# Substitutions in a nanobody designed against an AsnC family transcriptional regulator

The target was an AsnC family transcriptional regulator from Rhodobacterales, possibly a single domain of it, with the sequence: MTCVFVQVRWKPGLTYRVAEQIVLREIHSELYSTSGAFDLLMKLYIPEGADVGKYINDHLLDIPGIERTLTTPTFKAF

The starting binder was a 120-residue nanobody (VHH) with the sequence: QVQLVETGGGLVQAGGSLRLSCAASGNIDSIFYMGWFRQAPGKQRELVAAIERDGYLTYADSVKGRFTISRDNTKGSVYLQMNSLKPEDTAVYYCAALTEDPGHRYDAYWGRGTQVTVSS

Structure prediction before any mutation:
């Protein structure tokens, strides 16, 4: 499993609806609300050998209300 | 943390009624969404009805006009009144609660489920 962080920004007026969809899909290990340029920080684990970009597109980007995402794969935990 | 206990399932004839109850306990002030989901054998779990903290209601198209979700805010309880039941409503019904705690962490909690069986 590869650990990946995704920051999510929602379209205005879609407060809890994006968070609801993420939580109900059960694809995350942790999900937080944040301030600044993004609204959510999600931690998830992706199968080894999977294309990270495709995995995120397939499991997240069809949720109505997502404006943009920033994906940060990780290499090593300390 | 939140614990959920479903009651009210059982066997009923087509055209009949059942009322499901979901009692939430623990940190219920953190709940912003409660809902009923169902899963029939060999099928994916699907939303039946949900109620958000602000009172916004959501129903699956297949149950509109037959099922009604309601809540008791003082007890952290959510109810599903199921009328005009059909054999295709047969499933295990699960209560779910979504929380946002003071650390702004989102979590989901699920009950163990209650069986609803509608005979023809």
């Amino acid at each position: 499993m590869t650990c990946v962080f995704v920051q999510v920004r929602w379209k205005p007026g879609l407060t809890y609806r994006v968070a609801e969809q993420i939580v109900l899909r059960e694809i995350h290990s942790e999900l937080y609300s944040t301030s600044g340029a993004f609204d959510l920080l999600m931690k998830l684990y992706i199968p080894e050998g999977a294309d990270v970009g495709k995995y995120i597109n397939d499991h997240l980007l069809d949720i109505p209300g997502i404006e943009r995402t920033l994906t940060t794969p990780t290499f090593k935990a300390f | 943390q939140v614990q959920l206990v479903e009651t009210g399932g059982g066997l009923v004839q087509a055209g009949g009624s059942l009322r499901l109850s979901c009692a939430a306990s623990g940190n219920i002030d953190s709940i912003f969404y409660m809902g009923w989901f169902r899963q029939a054998p060999g099928k994916q779990r699907e939303l039946v009805a949900a109620i958000e903290r602000d009172g916004y209601l959501t129903y699956a198209d297949s149950v509109k006009g037959r099922f009604t979700i309601s809540r008791d805010n003082t007890k952290g309880s959510v109810y599903l009144q199921m009328n005009s039941l059909k054999p295709e409503d047969t499933a295990v019904y699960y209560c779910a609660a979504l929380t946002e705690d003071p650390g702004h962490r989102y979590d989901a909690y699920w009950g163990r489920g209650t069986q609803v069986t509608v005979s023809s």

The target site comprised helical residues (Tyr16, Arg17, Glu20, Val23 and Leu24), strand residues (Ser29 to Ser33, and Leu40) and loop residues (Glu26 and His28). The binder's CDR1 and CDR2 faced the helical part, and its CDR3 spanned both the helical and strand parts. Its framework residues Phe37, Arg45 and Trp110 covered target Leu24 and Glu26. Numbering was sequential along each chain and followed no antibody scheme. All structures and changes in binding were computed, not measured in the laboratory.

Trial 1. Binding was examined for the L98K variant, and the prediction was a loss relative to the starting design. Binder Leu98 had rested against target Glu20, Val23 and Leu24, whereas the lysine variant could not be placed reliably. A charge probably suited this largely nonpolar patch poorly, despite the nearby glutamate.

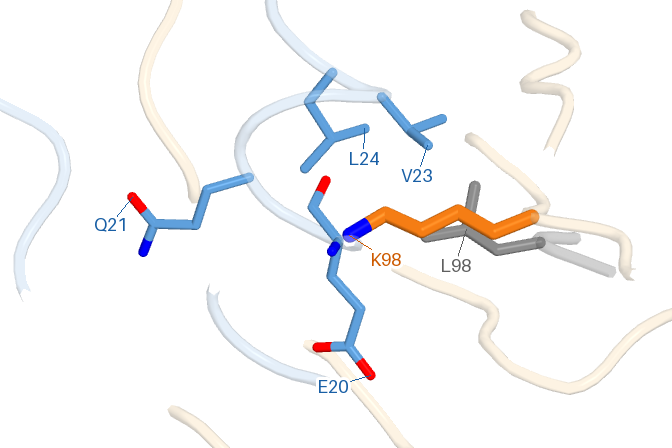
L98K is shown with target Glu20, Gln21, Val23 and Leu24, with the old side chain in gray, the new one in orange and target residues in blue. Here and below, any dashes link polar atoms that lie close in one sampled model; the text goes by what most predictions agree on, which may be fewer bonds.

Trial 2. With F32L, binding was predicted to be poorer. Binder Phe32, in CDR1, had lain against target Tyr16, and no dependable model of the complex emerged with leucine. The size or flat shape of the ring may have mattered.

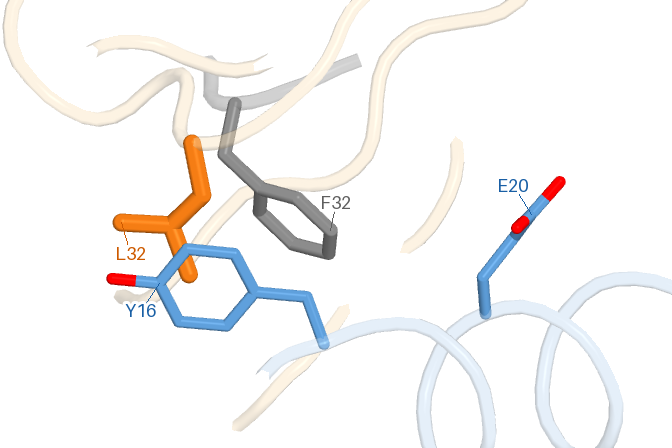
F32L is shown with target Tyr16 and Glu20.

Trial 3. R105G made for an essentially unchanged binder in the prediction and was not retained. Binder Arg105, in CDR3, had formed a salt bridge with target Glu30 and had both packed against and hydrogen-bonded to target Tyr32. Glycine only grazed target Leu31 and Tyr32, and the backbone hydrogen bond between binder His104 and target Ser33 disappeared. The contacts did not explain why these losses were tolerated.

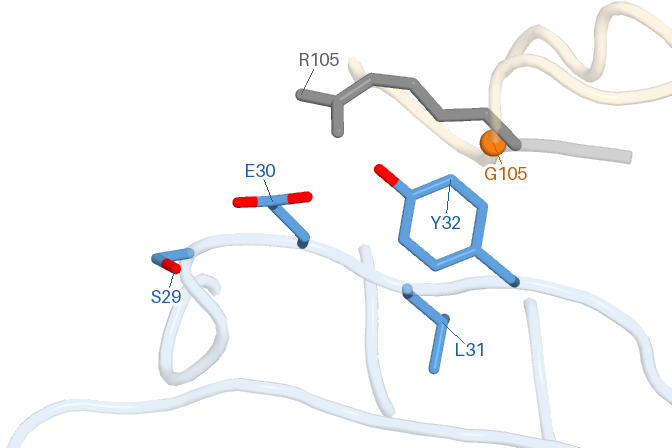
R105G is shown with target Ser29, Glu30, Leu31 and Tyr32.

Trial 4. For L98R, the computed result was a loss of binding relative to the starting design. The leucine's packing against target Glu20, Val23 and Leu24 gave way to an uncertain placement of the binder. Like lysine, arginine presumably brought a charge where a nonpolar group fitted better.

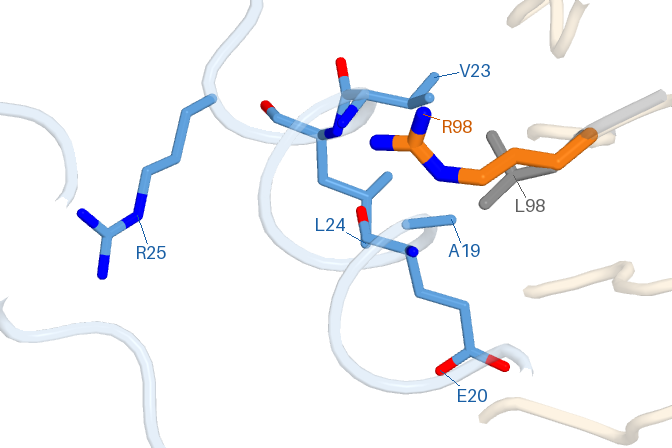
L98R is overlaid on the earlier design's pose, with target Ala19, Glu20, Val23, Leu24 and Arg25.

Trial 5. When L98N was made, binding was expected to be weaker. Asparagine is uncharged and close to leucine in size, yet it gave no reliable complex. This suggested that the contact with target Val23 and Leu24 depended on hydrophobic character as well as neutrality.

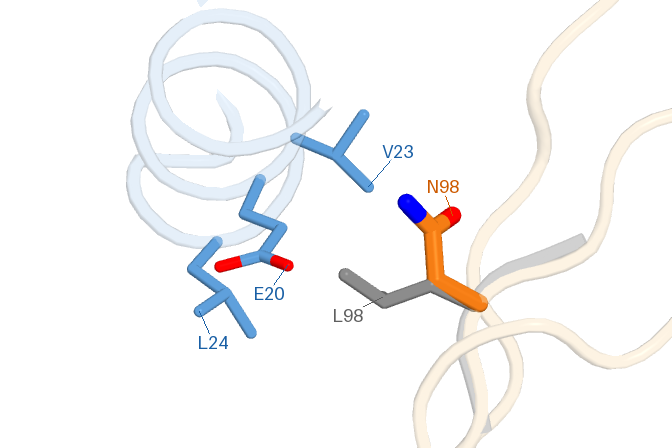
L98N is overlaid on the earlier design's pose, with target Glu20, Val23 and Leu24.

Trial 6. Y106H made for a worse predicted binder. Binder Tyr106, in CDR3, had contacted target Tyr16, Ala19, Leu31, Tyr32, Ser33 and Leu40, and its backbone had hydrogen-bonded to that of Leu31. The histidine variant had no well-defined position on the target, possibly because its more polar ring matched the nonpolar side chains there poorly.

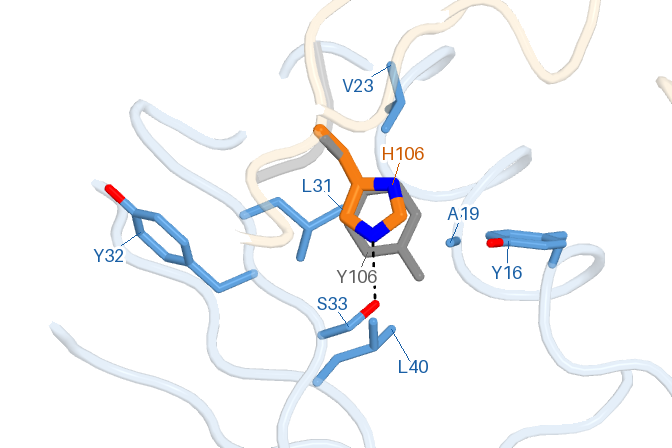
Y106H is shown with target Tyr16, Ala19, Val23, Leu31, Tyr32, Ser33 and Leu40.

Trial 7. Binding was examined for E52S/A96V, and the prediction was a large gain, making this variant the current lead. Binder Glu52, in CDR2, had placed its negative charge beside that of target Glu20. Serine instead hydrogen-bonded to target Arg17 and Glu20, and binder Asp54 gained a salt bridge with Arg17. In CDR3, Ala96 had made no consistent contact, and valine only brushed target Leu24. Binder Phe32, Glu100 and Tyr106 lost their contacts with target Tyr16. Relief of charge repulsion was a plausible explanation, but neither substitution was tested alone, so the gain could be assigned only to the pair.

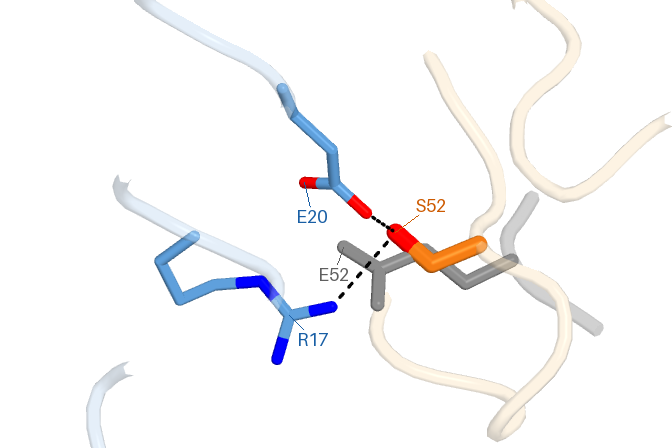
E52S is shown with target Arg17 and Glu20.

Trial 8. When L98K was made in the current lead, binding was predicted to be far poorer. Binder Leu98 had still been seated against target Glu20, Val23 and Leu24, and lysine again left the complex unresolved. The apparent preference for a nonpolar residue thus persisted in the new background.

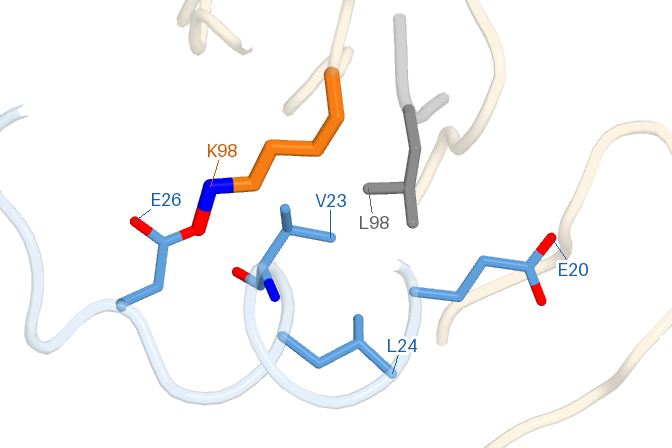
L98K is shown with target Glu20, Val23, Leu24 and Glu26.

Trial 9. R105N gave a worse modelled binder than the current lead. Asparagine still lay against target Tyr32 but lacked arginine's hydrogen bond to it and the salt bridge with target Glu30. Binder Phe32 regained contact with target Tyr16, and binder Tyr106 gained a hydrogen bond to target Ser33, without offsetting the loss. Since glycine had been tolerated in the starting design, the value of arginine's polar contacts may have depended on the rest of the interface.

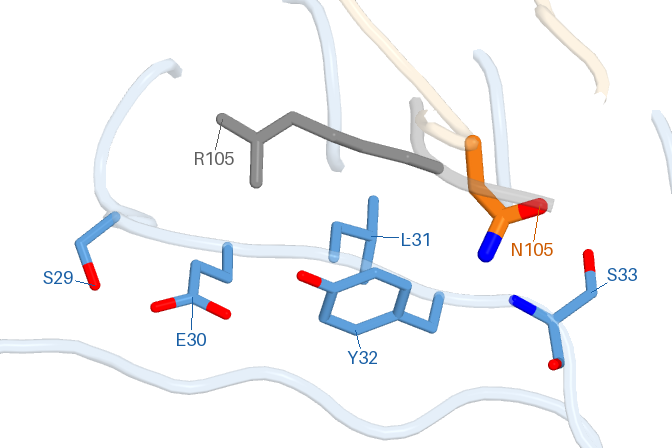
R105N is shown with target Ser29, Glu30, Leu31, Tyr32 and Ser33.

Trial 10. For G103S, the computed result was a gain in binding, and the substitution joined E52S/A96V in the current lead. Both glycine and serine at this CDR3 position made only marginal contact with target Tyr32, so the contacts did not account for the gain. Serine allows fewer backbone conformations and may have steadied the loop.

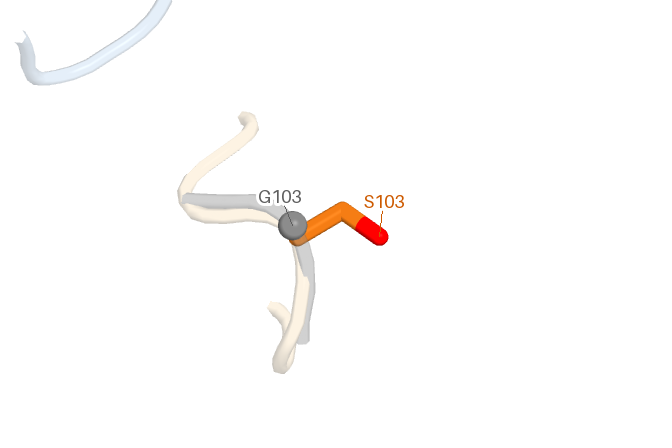
G103S is shown alone, with no target residue close enough to be drawn.

Trial 11. With F32L/L98Y, binding was expected to be much weaker. In the current lead, binder Phe32 lay against target Glu20, and binder Leu98 against target Glu20, Val23 and Leu24. The double variant could not be positioned with confidence. Tyrosine may have been too bulky or polar for the patch, but F32L had been unfavorable on its own earlier, and the two effects could not be separated.

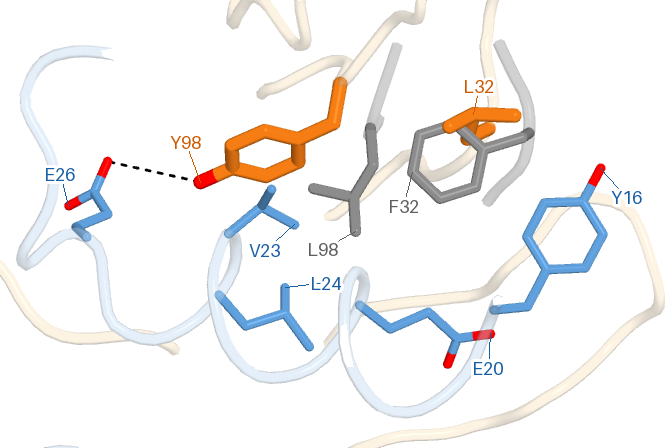
F32L/L98Y is shown with target Tyr16, Glu20, Val23, Leu24 and Glu26.

Trial 12. E100R made for a predicted binder comparable to the current lead and was not carried forward. Binder Glu100, in CDR3, had hydrogen-bonded to target Ser33, which arginine scarcely reached. Tolerance of the charge reversal suggested that neither this bond nor the negative charge contributed much.

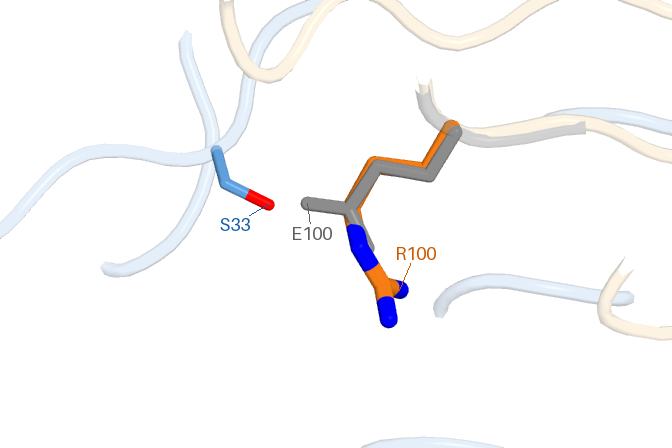
E100R is shown with target Ser33.

Trial 13. Binding was examined for Y33D, and the prediction was a large loss relative to the current lead. Binder Tyr33, in CDR1, had covered target Glu20 and Leu24, and no trustworthy complex was obtained with aspartate. The substitution probably removed useful packing while bringing a negative charge close to target Glu20.

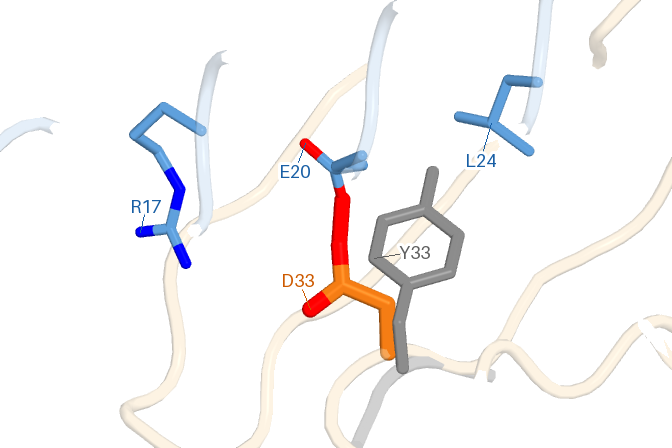
Y33D is shown with target Arg17, Glu20 and Leu24.

Trial 14. When F32N was made, binding was predicted to be far poorer. The binder's phenyl ring had rested on target Glu20, and the smaller, polar asparagine left the binding arrangement uncertain. The ring may have supplied packing surface or supported the shape of CDR1.

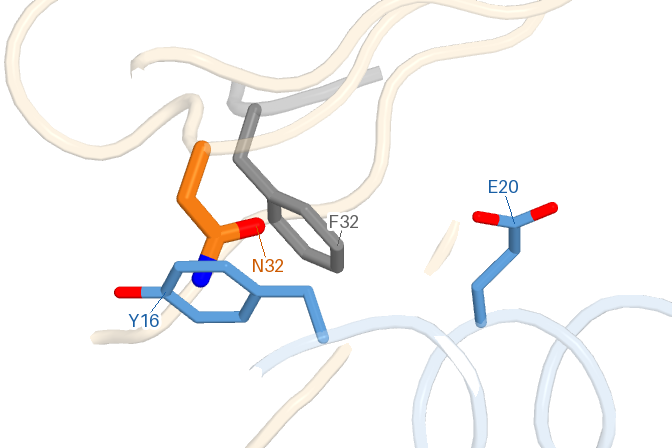
F32N is shown with target Tyr16 and Glu20.

Trial 15. F32S made for a much worse binder in the prediction. Serine lacked the ring that had met target Glu20, and the variant had no reliable placement. Leucine, asparagine and serine had all fared poorly here, which pointed to a need for aromatic bulk beyond simple hydrophobicity.

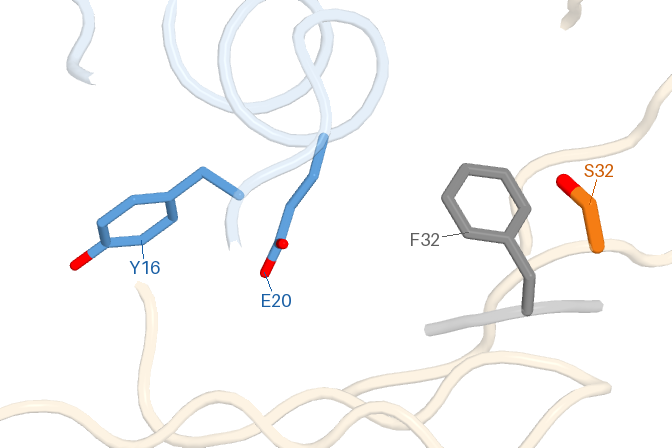
F32S is shown with target Tyr16 and Glu20.

Trial 16. For R105I, the computed result was a large loss of binding relative to the current lead. Isoleucine stayed against target Tyr32 but could neither hydrogen-bond to it nor pair with target Glu30. The salt bridge between binder Arg45 and target Glu26 was also lost. That additional loss, or a poor fit of the branched side chain, might explain why isoleucine cost more than asparagine or glycine had in earlier backgrounds.

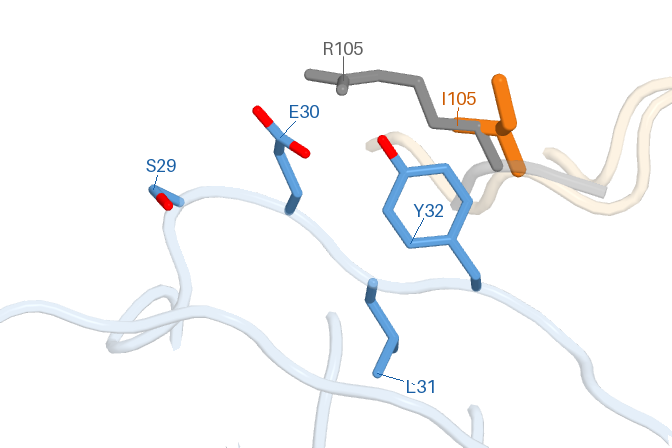
R105I is shown with target Ser29, Glu30, Leu31 and Tyr32.

Trial 17. With Y106L, binding was predicted to be better, and the variant became the current lead. Leucine kept the tyrosine's packing against target Val23 and Leu31 and its backbone hydrogen bond with Leu31. It gave up contacts with target Ala19, Tyr32, Ser33 and Leu40, including a hydrogen bond to Ser33. Hydrogen bonds from binder Glu100 to target Ser33 and from binder Arg105 to target Tyr32 also disappeared. These losses did not explain the gain, although the contrast with histidine suggested that a good nonpolar fit mattered more here than a ring.

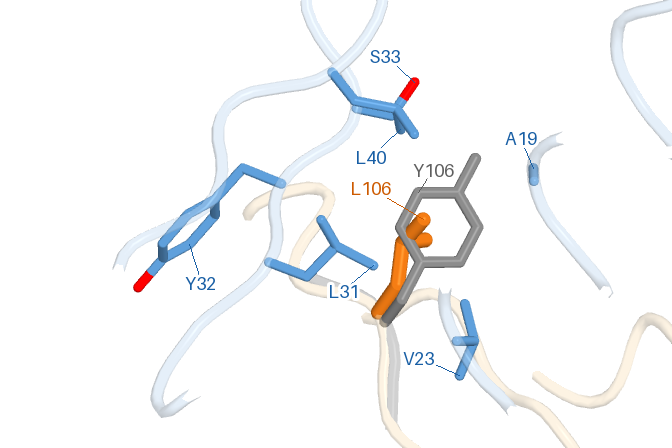
Y106L is shown with target Ala19, Val23, Leu31, Tyr32, Ser33 and Leu40.

The best design overall carried E52S/A96V/G103S/Y106L. It was predicted to bind far better than the starting design, and its interface was modelled with confidence. Its sequence was: QVQLVETGGGLVQAGGSLRLSCAASGNIDSIFYMGWFRQAPGKQRELVAAISRDGYLTYADSVKGRFTISRDNTKGSVYLQMNSLKPEDTAVYYCVALTEDPSHRLDAYWGRGTQVTVSS

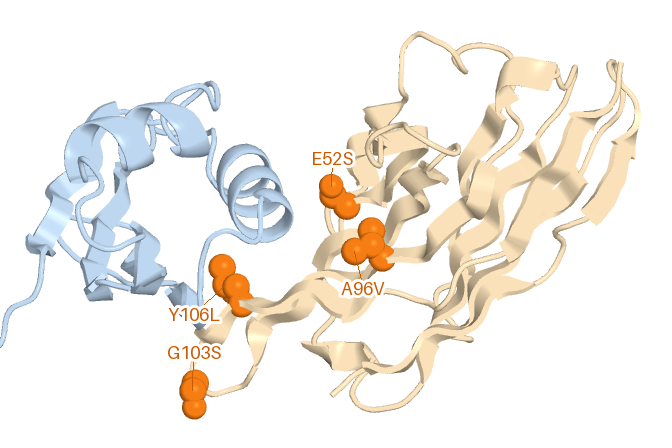
The whole final complex is shown with the target in pale blue, the binder in pale orange and the side chains that differ from the start as orange spheres.

Taken together, the predictions favored nonpolar coverage of target Val23, Leu24 and Leu31. Leucines at binder positions 98 and 106 supplied it, with framework Phe37 and Trp110 also meeting target Leu24. In CDR1, aromatic residues were favored at positions 32 and 33, although Phe32 was not among the final design's main contacts and may have acted indirectly. Serine at binder position 52, hydrogen-bonded to target Arg17 and Glu20, was favored jointly with valine at 96, in an arrangement that paired binder Asp54 with target Arg17. Along the target strand, the preferred binder kept backbone hydrogen bonds from positions 104 and 106, an arginine at 105 opposite target Glu30, and serine over glycine at 103. Binder position 100 tolerated either charge.

The predictions disfavored charged or polar residues at binder position 98, smaller nonaromatic residues at 32, aspartate at 33, histidine at 106 and, in the improved designs, asparagine or isoleucine at 105. By inference, they also favored keeping the binder's acidic side chains away from target Glu20.